User: The target is a DUF2442 domain-containing protein from Chryseobacterium: MKSFDIKEIIGNKGKIVFDDLSTIDISLGIENNIDNLKEDLLQVELVNGNLLDVGWNPSFDIEGYFNVCVIKDYDWMGPFYLKKCNQWNDLNELIKEAIKFNLEK

The starting nanobody, numbered sequentially along its chain: QVQLQESGGGLVQAGGSLRLSCAASGIISRLNAVAWYRQTPGKQRERIAIIRISGRINYVDSVKGRFTISRDDAKNTMYLQMNSLIPEDTAVYYCNLGAKIGGEFEEFWGRGTQVTVSS

A model of the two together, with the target as the first chain:
Amino acid sequence: MKSFDIKEIIGNKGKIVFDDLSTIDISLGIENNIDNLKEDLLQVELVNGNLLDVGWNPSFDIEGYFNVCVIKDYDWMGPFYLKKCNQWNDLNELIKEAIKFNLEK
Amino acid sequence: QVQLQESGGGLVQAGGSLRLSCAASGIISRLNAVAWYRQTPGKQRERIAIIRISGRINYVDSVKGRFTISRDDAKNTMYLQMNSLIPEDTAVYYCNLGAKIGGEFEEFWGRGTQVTVSS
């Protein structure tokens, strides 16, 4: 697998606001992509108005993690879905899980 | 630290117009939400206009068609164009920014600017 297909994963379940994730060559692994791993990687407005946000924190830090969260667009108190991972395959599954979690609300 | 500064308030006759500005300083993530609130004495602060993270804009009914929120990302400044002002628009107006800072979502407020609409 060479890159994420974000358009296919999202489909008609949201509108892409920002996507730097789909341009990353994930076959190179985390270490060889570290300069591309920043706090803002993917943001999607989901069909119910909540936001899917994916980022790597701390930016450019090999000891960091992907944060996958769903937040209310006008509620800054914190996400109502948050999971972390540090592997590309896990990230793909967490993005799908986050969308499913949001739709079951 | 992110700091917000409003300007453009003042006294205006009913039917007139004002344009409020809110300049942001500091490092802000590229994706954020900005809003205008207003408050009259003895009442809770009311959000009257917002540009959401997605770019979608919402207004409360009392200002729809008269007020326009906008932003200039190159200047880190947001605006509120207020037309057809009525005495009921008299309030302190606050700008508000919600942004991701260091991986956490945070909220910032300006100090406010007084708008007074005379009949």

Reply: Every structure and outcome here is a computed prediction, unconfirmed by experiment.

User: Where does the nanobody's Glu104→Val mutant stand relative to the starting design?

Reply: About level in predicted binding. Neither side chain keeps a steady target contact from this CDR3 position, which may explain why losing the charge matters little. The start remains the running best.

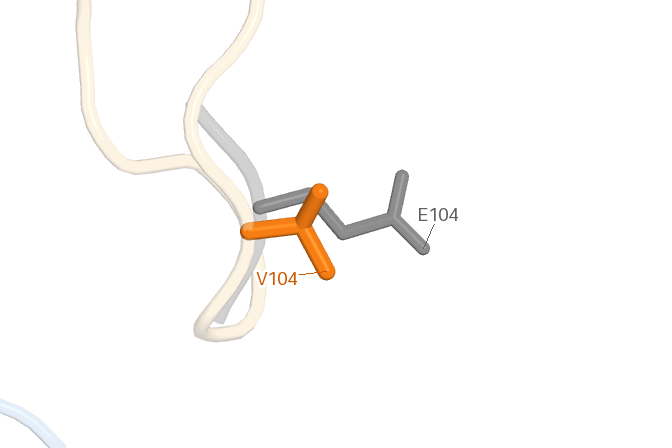
Glu104→Val has no target residue near enough to draw; close-ups show old side chains in gray, new ones in orange and target residues in blue. Throughout, dashed lines are the polar contacts of just the one model drawn; a bond that most other predictions lack is treated as absent in the text.

User: Would Arg52→Lys + Gly103→Ser + Phe105→Ile be a step backward?

Reply: Yes, predicted binding worsens. Beforehand, CDR2's Arg52 forms a salt bridge with target Asp73. In CDR3, Gly103's backbone hydrogen-bonds to target Glu39, and Phe105 rests against target Asp53, Ile71 and Trp76. The mutant cannot be placed reliably, so its contacts are unknown.

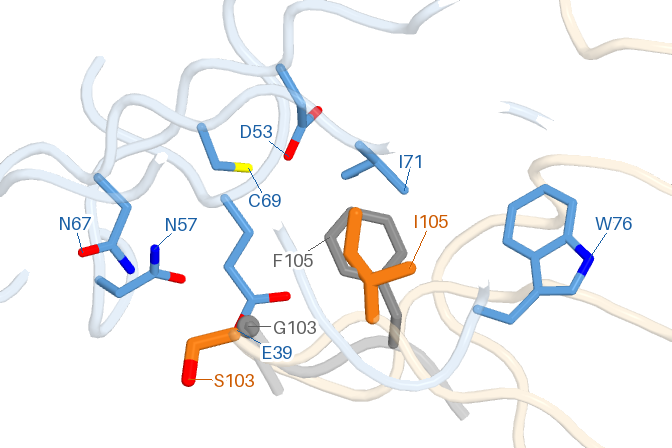
Phe105→Ile and Gly103→Ser, with target Glu39, Asp53, Ile71 and Trp76.

User: Is binding lower or higher after Gly103→Ser alone?

Reply: Neither; it is predicted to be essentially the same. Serine trades the hydrogen bond to target Glu39 for faint contact with Asn57 and Asn67. That tolerance points to Arg52→Lys, Phe105→Ile or the combination as the previous mutant's problem.

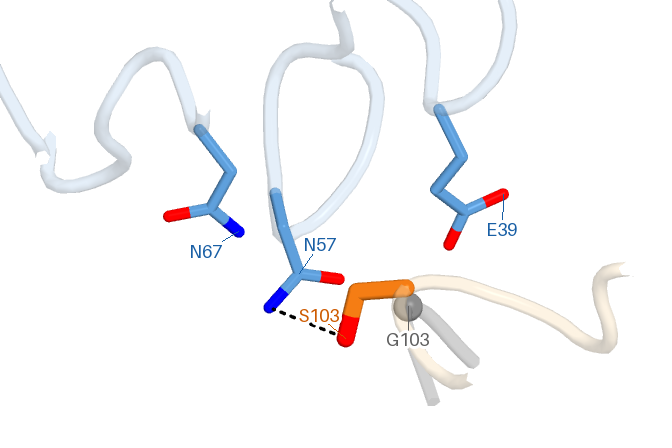
Gly103→Ser, with target Glu39, Asn57 and Asn67.

User: Where does Leu31→Arg + Ile53→Pro + Ala99→Ser stand?

Reply: Level with the running best, as modelled. CDR1 position 31 switches from target Gln43 to Phe18, while proline in CDR2 keeps target Leu51 and exchanges Trp76 for Val17. CDR3 position 99 still grazes target Trp76. Binder Lys100 loses its salt bridge to target Asp40, so gains and losses may cancel.

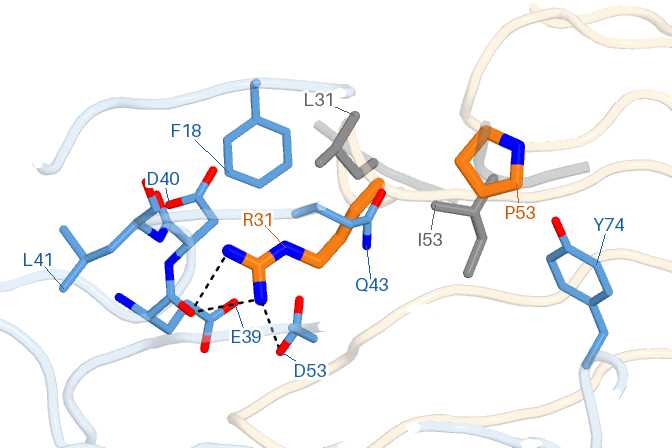
Ile53→Pro and Leu31→Arg, with target Phe18, Asp40 and Gln43.

User: Would Arg56→Ser + Gly98→Val set the binder back?

Reply: No, the prediction is more like standing still. CDR2 position 56 gives up a salt bridge with target Glu45, while valine in CDR3 settles against target Trp76, which glycine only brushes. The added nonpolar contact may offset the lost charge pair.

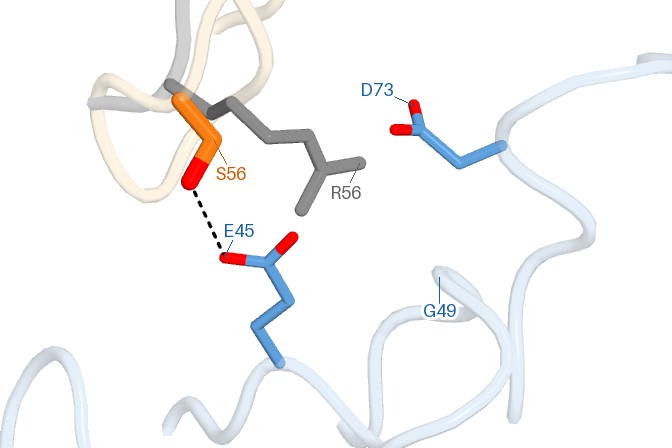
Arg56→Ser, with target Glu45, Gly49 and Asp73.

User: Is binding lower or higher after Ile50→Ser?

Reply: Higher, by prediction, making this the running best. In CDR2, isoleucine hardly reaches target Tyr74, whereas the small, polar serine sits against it and forms a hydrogen bond. Framework Arg47 also meets that tyrosine, though binder Leu31 leaves target Gln43. Closer engagement of the tyrosine plausibly explains the gain.

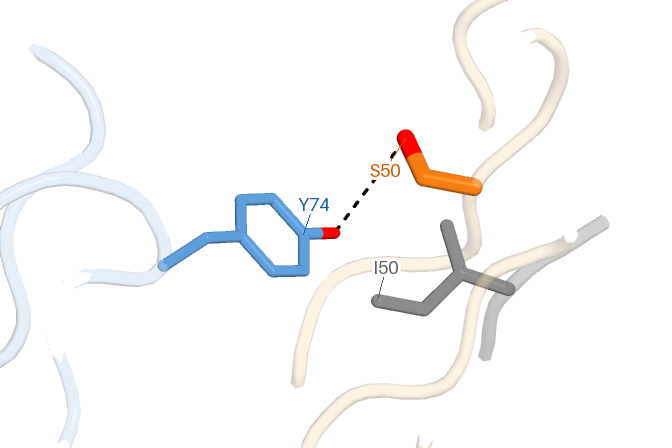
Ile50→Ser, with target Tyr74.

User: With Ser50 carried forward, where does Ser54→Asn + Lys100→Tyr + Gly102→Gln stand?

Reply: Far behind in predicted binding. In the running best, CDR2's Ser54 hydrogen-bonds to target Glu45, and CDR3's Gly102 skims target Glu39 and Asn57. Binder Lys100 pairs with target Asp40 and Asp53 and hydrogen-bonds to Glu39's backbone. Removing a positive charge from that acidic patch is a likely cost, but the mutant's placement is uncertain.

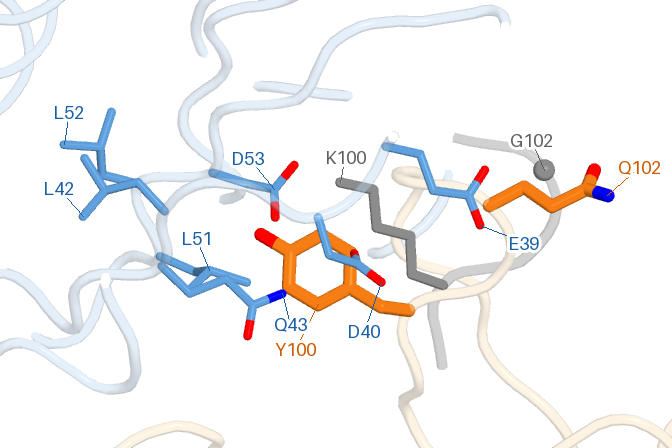
Lys100→Tyr and Gly102→Gln, overlaid on the earlier pose, with target Glu39, Asp40 and Asp53.

User: Would Arg30→Leu + Arg52→Met + Phe105→Tyr be a step backward?

Reply: Yes, modelled binding worsens, and no dependable pose emerges. Before the swaps, CDR1's Arg30 lies against target Phe18, and binder Arg52 bonds to target Asp73 and Gly49's backbone. Methionine cannot reproduce those polar links, and tyrosine adds a hydroxyl near target Leu51, Ile71 and Trp76. Any of the three could contribute.

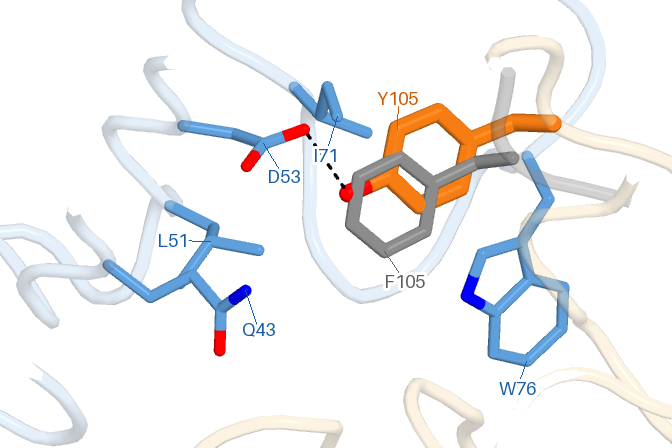
Phe105→Tyr, with target Leu51, Asp53, Ile71 and Trp76.

User: Does binding fall or rise after Ile53→Pro + Ile101→Val?

Reply: Neither, according to the prediction. Proline keeps target Leu51 but loses Val17, and CDR3 position 101 has no lasting contact either way. Binder Lys100 also stops packing against target Asp53, apparently at little cost.

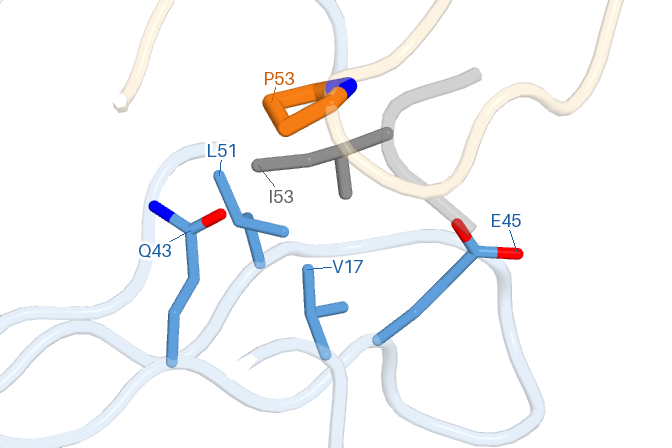
Ile53→Pro, with target Val17, Gln43, Glu45 and Leu51.

User: How does Lys100→Tyr + Gly102→Gln + Gly103→Asn compare with the running best?

Reply: It is predicted to fall far behind, with its contacts unresolved. The binder again loses the lysine serving target Asp40 and Asp53, this time with Ser54 intact. Both glycines only skim target Glu39 and Asn57, but their flexibility may help shape CDR3, so the lysine swap cannot take sole blame.

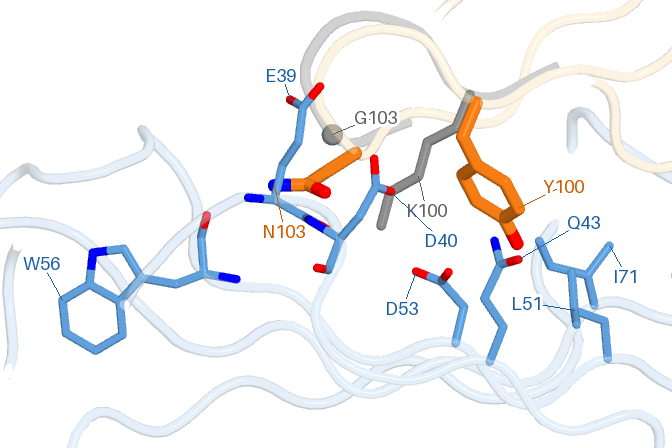
Lys100→Tyr and Gly103→Asn, overlaid on the earlier pose, with target Glu39, Asp40 and Asp53.

User: Would Ala33→Leu + Phe105→Val lose ground?

Reply: Yes, binding is expected to weaken. CDR1's Ala33 nestles against target Tyr74 and Trp76, where leucine may crowd. Valine may be too short to span target Leu51, Asp53, Ile71 and Trp76 as phenylalanine does. Without a trustworthy mutant structure, both remain inferences.

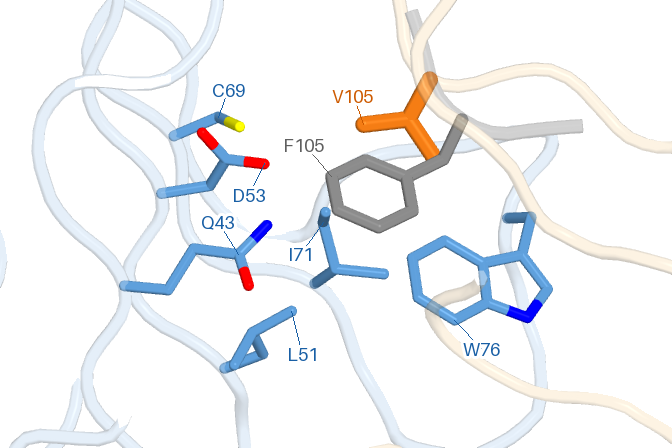
Phe105→Val, with target Leu51, Asp53, Ile71 and Trp76.

User: Is binding lower or higher after Ile51→Val + Gly98→Ser + Gly103→Tyr?

Reply: Much lower, as computed, with no settled pose. The old contacts do not explain it: CDR2's Ile51 merely brushes target Tyr74, and the glycines graze target Trp76, Glu39 and Asn57. Since serine is tolerated earlier at binder position 103, tyrosine's bulk is one suspect.

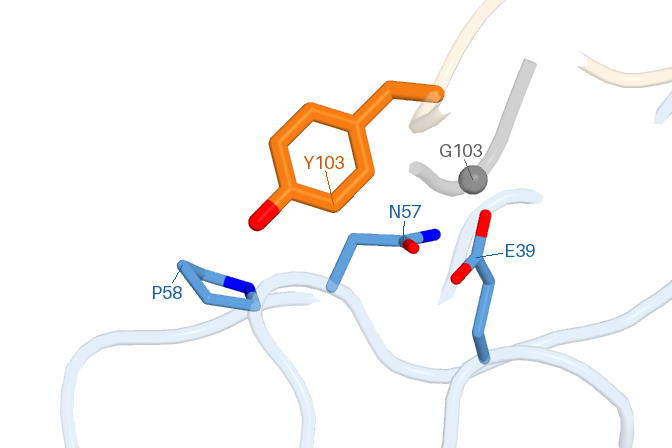
Gly103→Tyr, with target Glu39, Asn57 and Pro58.

User: Where does Ile51→Met + Gly103→Tyr + Phe105→Arg stand?

Reply: Behind the running best in predicted binding. Of the replaced residues, only Phe105 has substantial contacts, and a charged arginine may suit its largely nonpolar site poorly despite nearby target Asp53. The new arrangement is too uncertain to check.

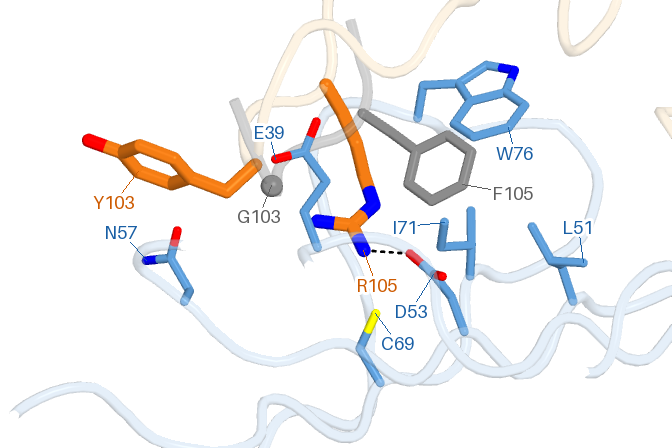
Phe105→Arg and Gly103→Tyr, with target Glu39, Asp53, Ile71 and Trp76.

User: Would Ser54→Val + Glu107→Ser be a step backward?

Reply: Yes, predicted binding declines. Valine lacks serine's hydroxyl for bonding to target Glu45, and shortening CDR3's Glu107 could remove its packing against target Trp76. The mutant has no reliable pose, and either swap could be responsible.

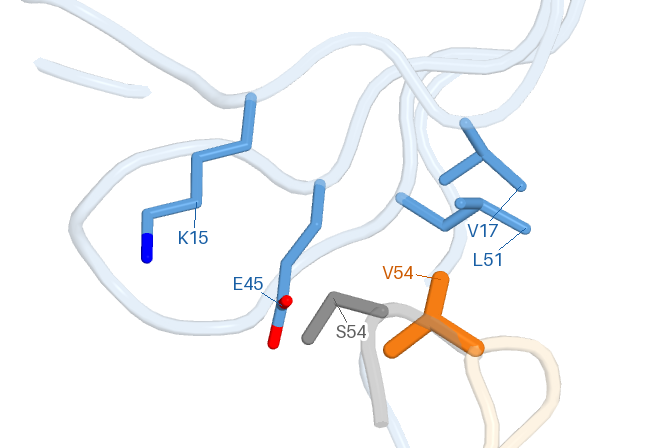
Ser54→Val, with target Lys15, Val17, Glu45 and Leu51.

User: Is binding weaker or stronger after Arg56→Lys + Gly98→Tyr + Phe105→Asn?

Reply: Far weaker in the prediction, which leaves the new contacts unclear. Binder Arg56 and Gly98 only lightly touch target Glu45 and Trp76, respectively. Replacing Phe105's ring with a small polar amide probably sacrifices packing, and tyrosine may not fit where glycine sits.

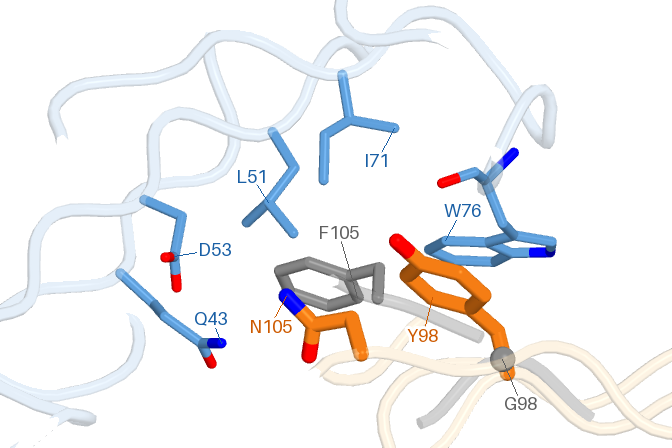
Phe105→Asn and Gly98→Tyr, overlaid on the earlier pose, with target Leu51, Ile71 and Trp76.

User: Where does Asn32→Ile + Gly98→Glu + Phe105→Met land?

Reply: Far behind the running best, as modelled, without a convincing placement. Beforehand, CDR1's Asn32 grazes target Gln43, and binder Gly98 grazes target Trp76. Methionine is nonpolar but lacks phenylalanine's flat face, and glutamate brings negative charge toward an acidic surface. Their effects cannot be separated.

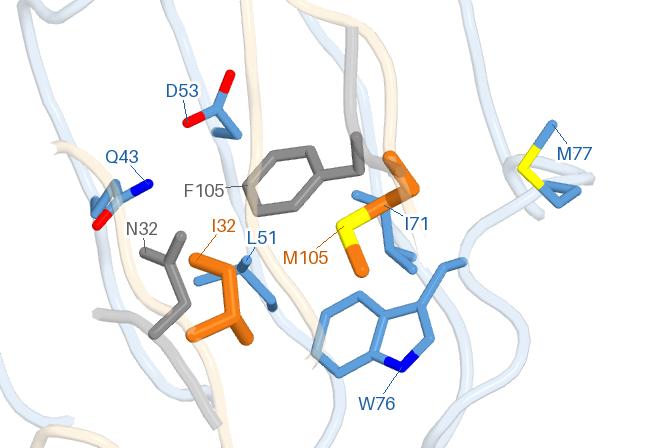
Phe105→Met and Asn32→Ile, overlaid on the earlier pose, with target Gln43, Ile71 and Trp76.

User: Would Arg30→Met + Ser54→Asp + Glu107→Ile be a setback?

Reply: Yes, a large predicted one. The original residues meet target Phe18, Glu45 and Trp76, respectively. Aspartate could repel the glutamate that serine hydrogen-bonds to, although no firm mutant pose confirms this.

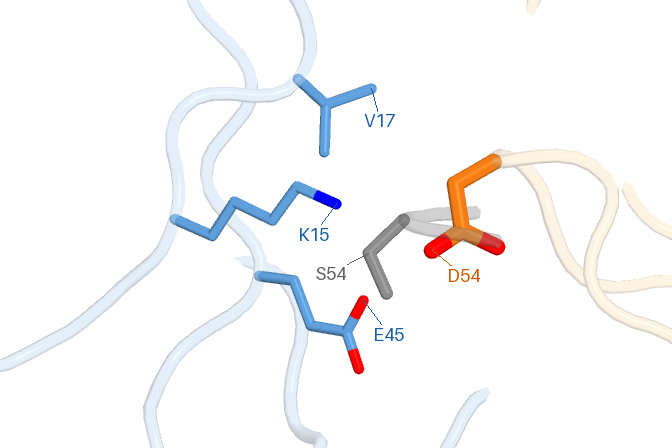
Ser54→Asp, with target Lys15, Val17 and Glu45.

User: Is binding lower or higher after Ile53→Pro + Arg56→Asn + Glu104→Val?

Reply: Higher, as predicted, so all three join Ser50 in the running best. Locally, little changes: proline retains target Val17 and Leu51, asparagine just brushes target Glu45, and valine finds no steady partner. Elsewhere, binder Gly103 gains a backbone hydrogen bond to target Asn67 and binder Glu107 reaches target Met77, while binder Arg52 loses its salt bridge to target Asp73. The benefit may come from repositioned loops, and no single swap earns the credit.

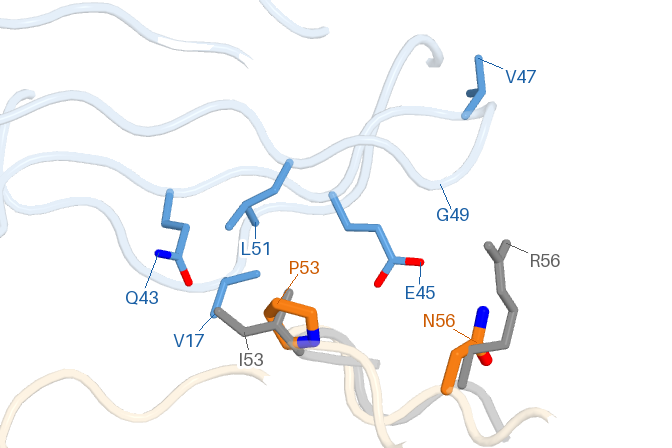
Ile53→Pro and Arg56→Asn, with target Val17, Glu45 and Leu51.

User: Where does Leu31→Ile + Ser50→Ile stand against that design?

Reply: Far ahead in predicted binding, and it becomes the running best. Binder position 31 has no stable contact before or after, and the restored Ile50 leans on target Tyr74 without serine's hydrogen bond. Binder Asn32 gains packing against target Trp76, as does binder Pro53 against target Tyr74. Framework Arg47 leaves that ring and hydrogen-bonds to target Asp73's backbone. The preference at position 50 may depend on its surroundings, or Ile31 may drive the gain indirectly.

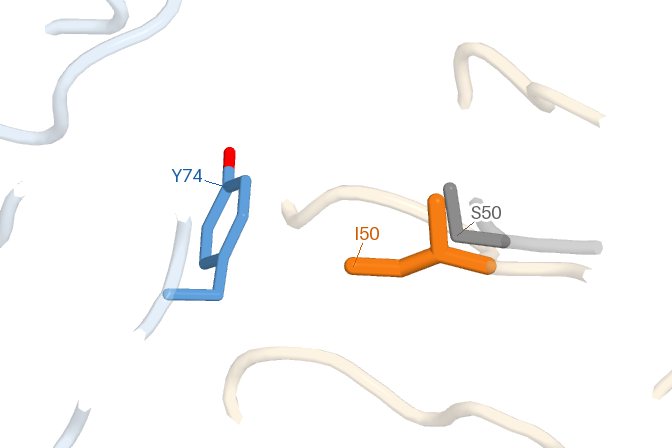
Ser50→Ile, with target Tyr74.

User: Which design is best overall, and what does this target want?

Reply: The best is that latest mutant: QVQLQESGGGLVQAGGSLRLSCAASGIISRINAVAWYRQTPGKQRERIAIIRPSGNINYVDSVKGRFTISRDDAKNTMYLQMNSLIPEDTAVYYCNLGAKIGGVFEEFWGRGTQVTVSS

It carries Leu31→Ile + Ile53→Pro + Arg56→Asn + Glu104→Val and is predicted to bind far better than the start, with a confidently modelled interface.

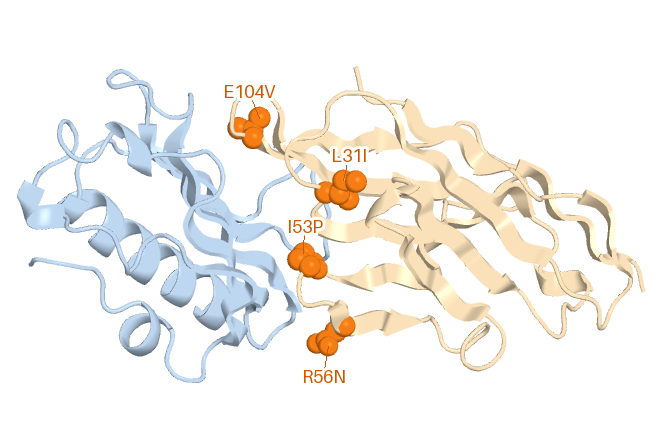
The final complex, with the target pale blue, the binder pale orange and side chains differing from the start as orange spheres.

The predictions favor a CDR3 with positively charged Lys100 against target Glu39, Asp40 and Asp53, and the nonpolar ring of Phe105 against target Asp53, Cys69, Ile71 and Trp76. Every mutant replacing either fares worse, though always alongside other swaps. Between them, Gly102 and Gly103 offer backbone hydrogen bonds to target Asn57, the latter also to target Asn67.

They also favor close packing around target Tyr74 and Trp76, shared among binder Asn32, Ala33, Ile50, Arg52, Pro53 and Glu107. Nonpolar Pro53 also covers target Val17 and Leu51, while binder Arg30 lies against target Phe18. Acidic sites get complementary partners: binder Ser54's small hydroxyl and Arg52's charge meet target Glu45, and framework Arg47 pairs with target Asp73.

On the binder, the combined swaps argue against removing Lys100's charge, replacing Phe105 or Arg52, putting bulky residues at 33, 102 or 103, and placing acidic or nonpolar side chains at 54. Positions 31, 53, 56 and 104 leave more room for change, best judged in combination.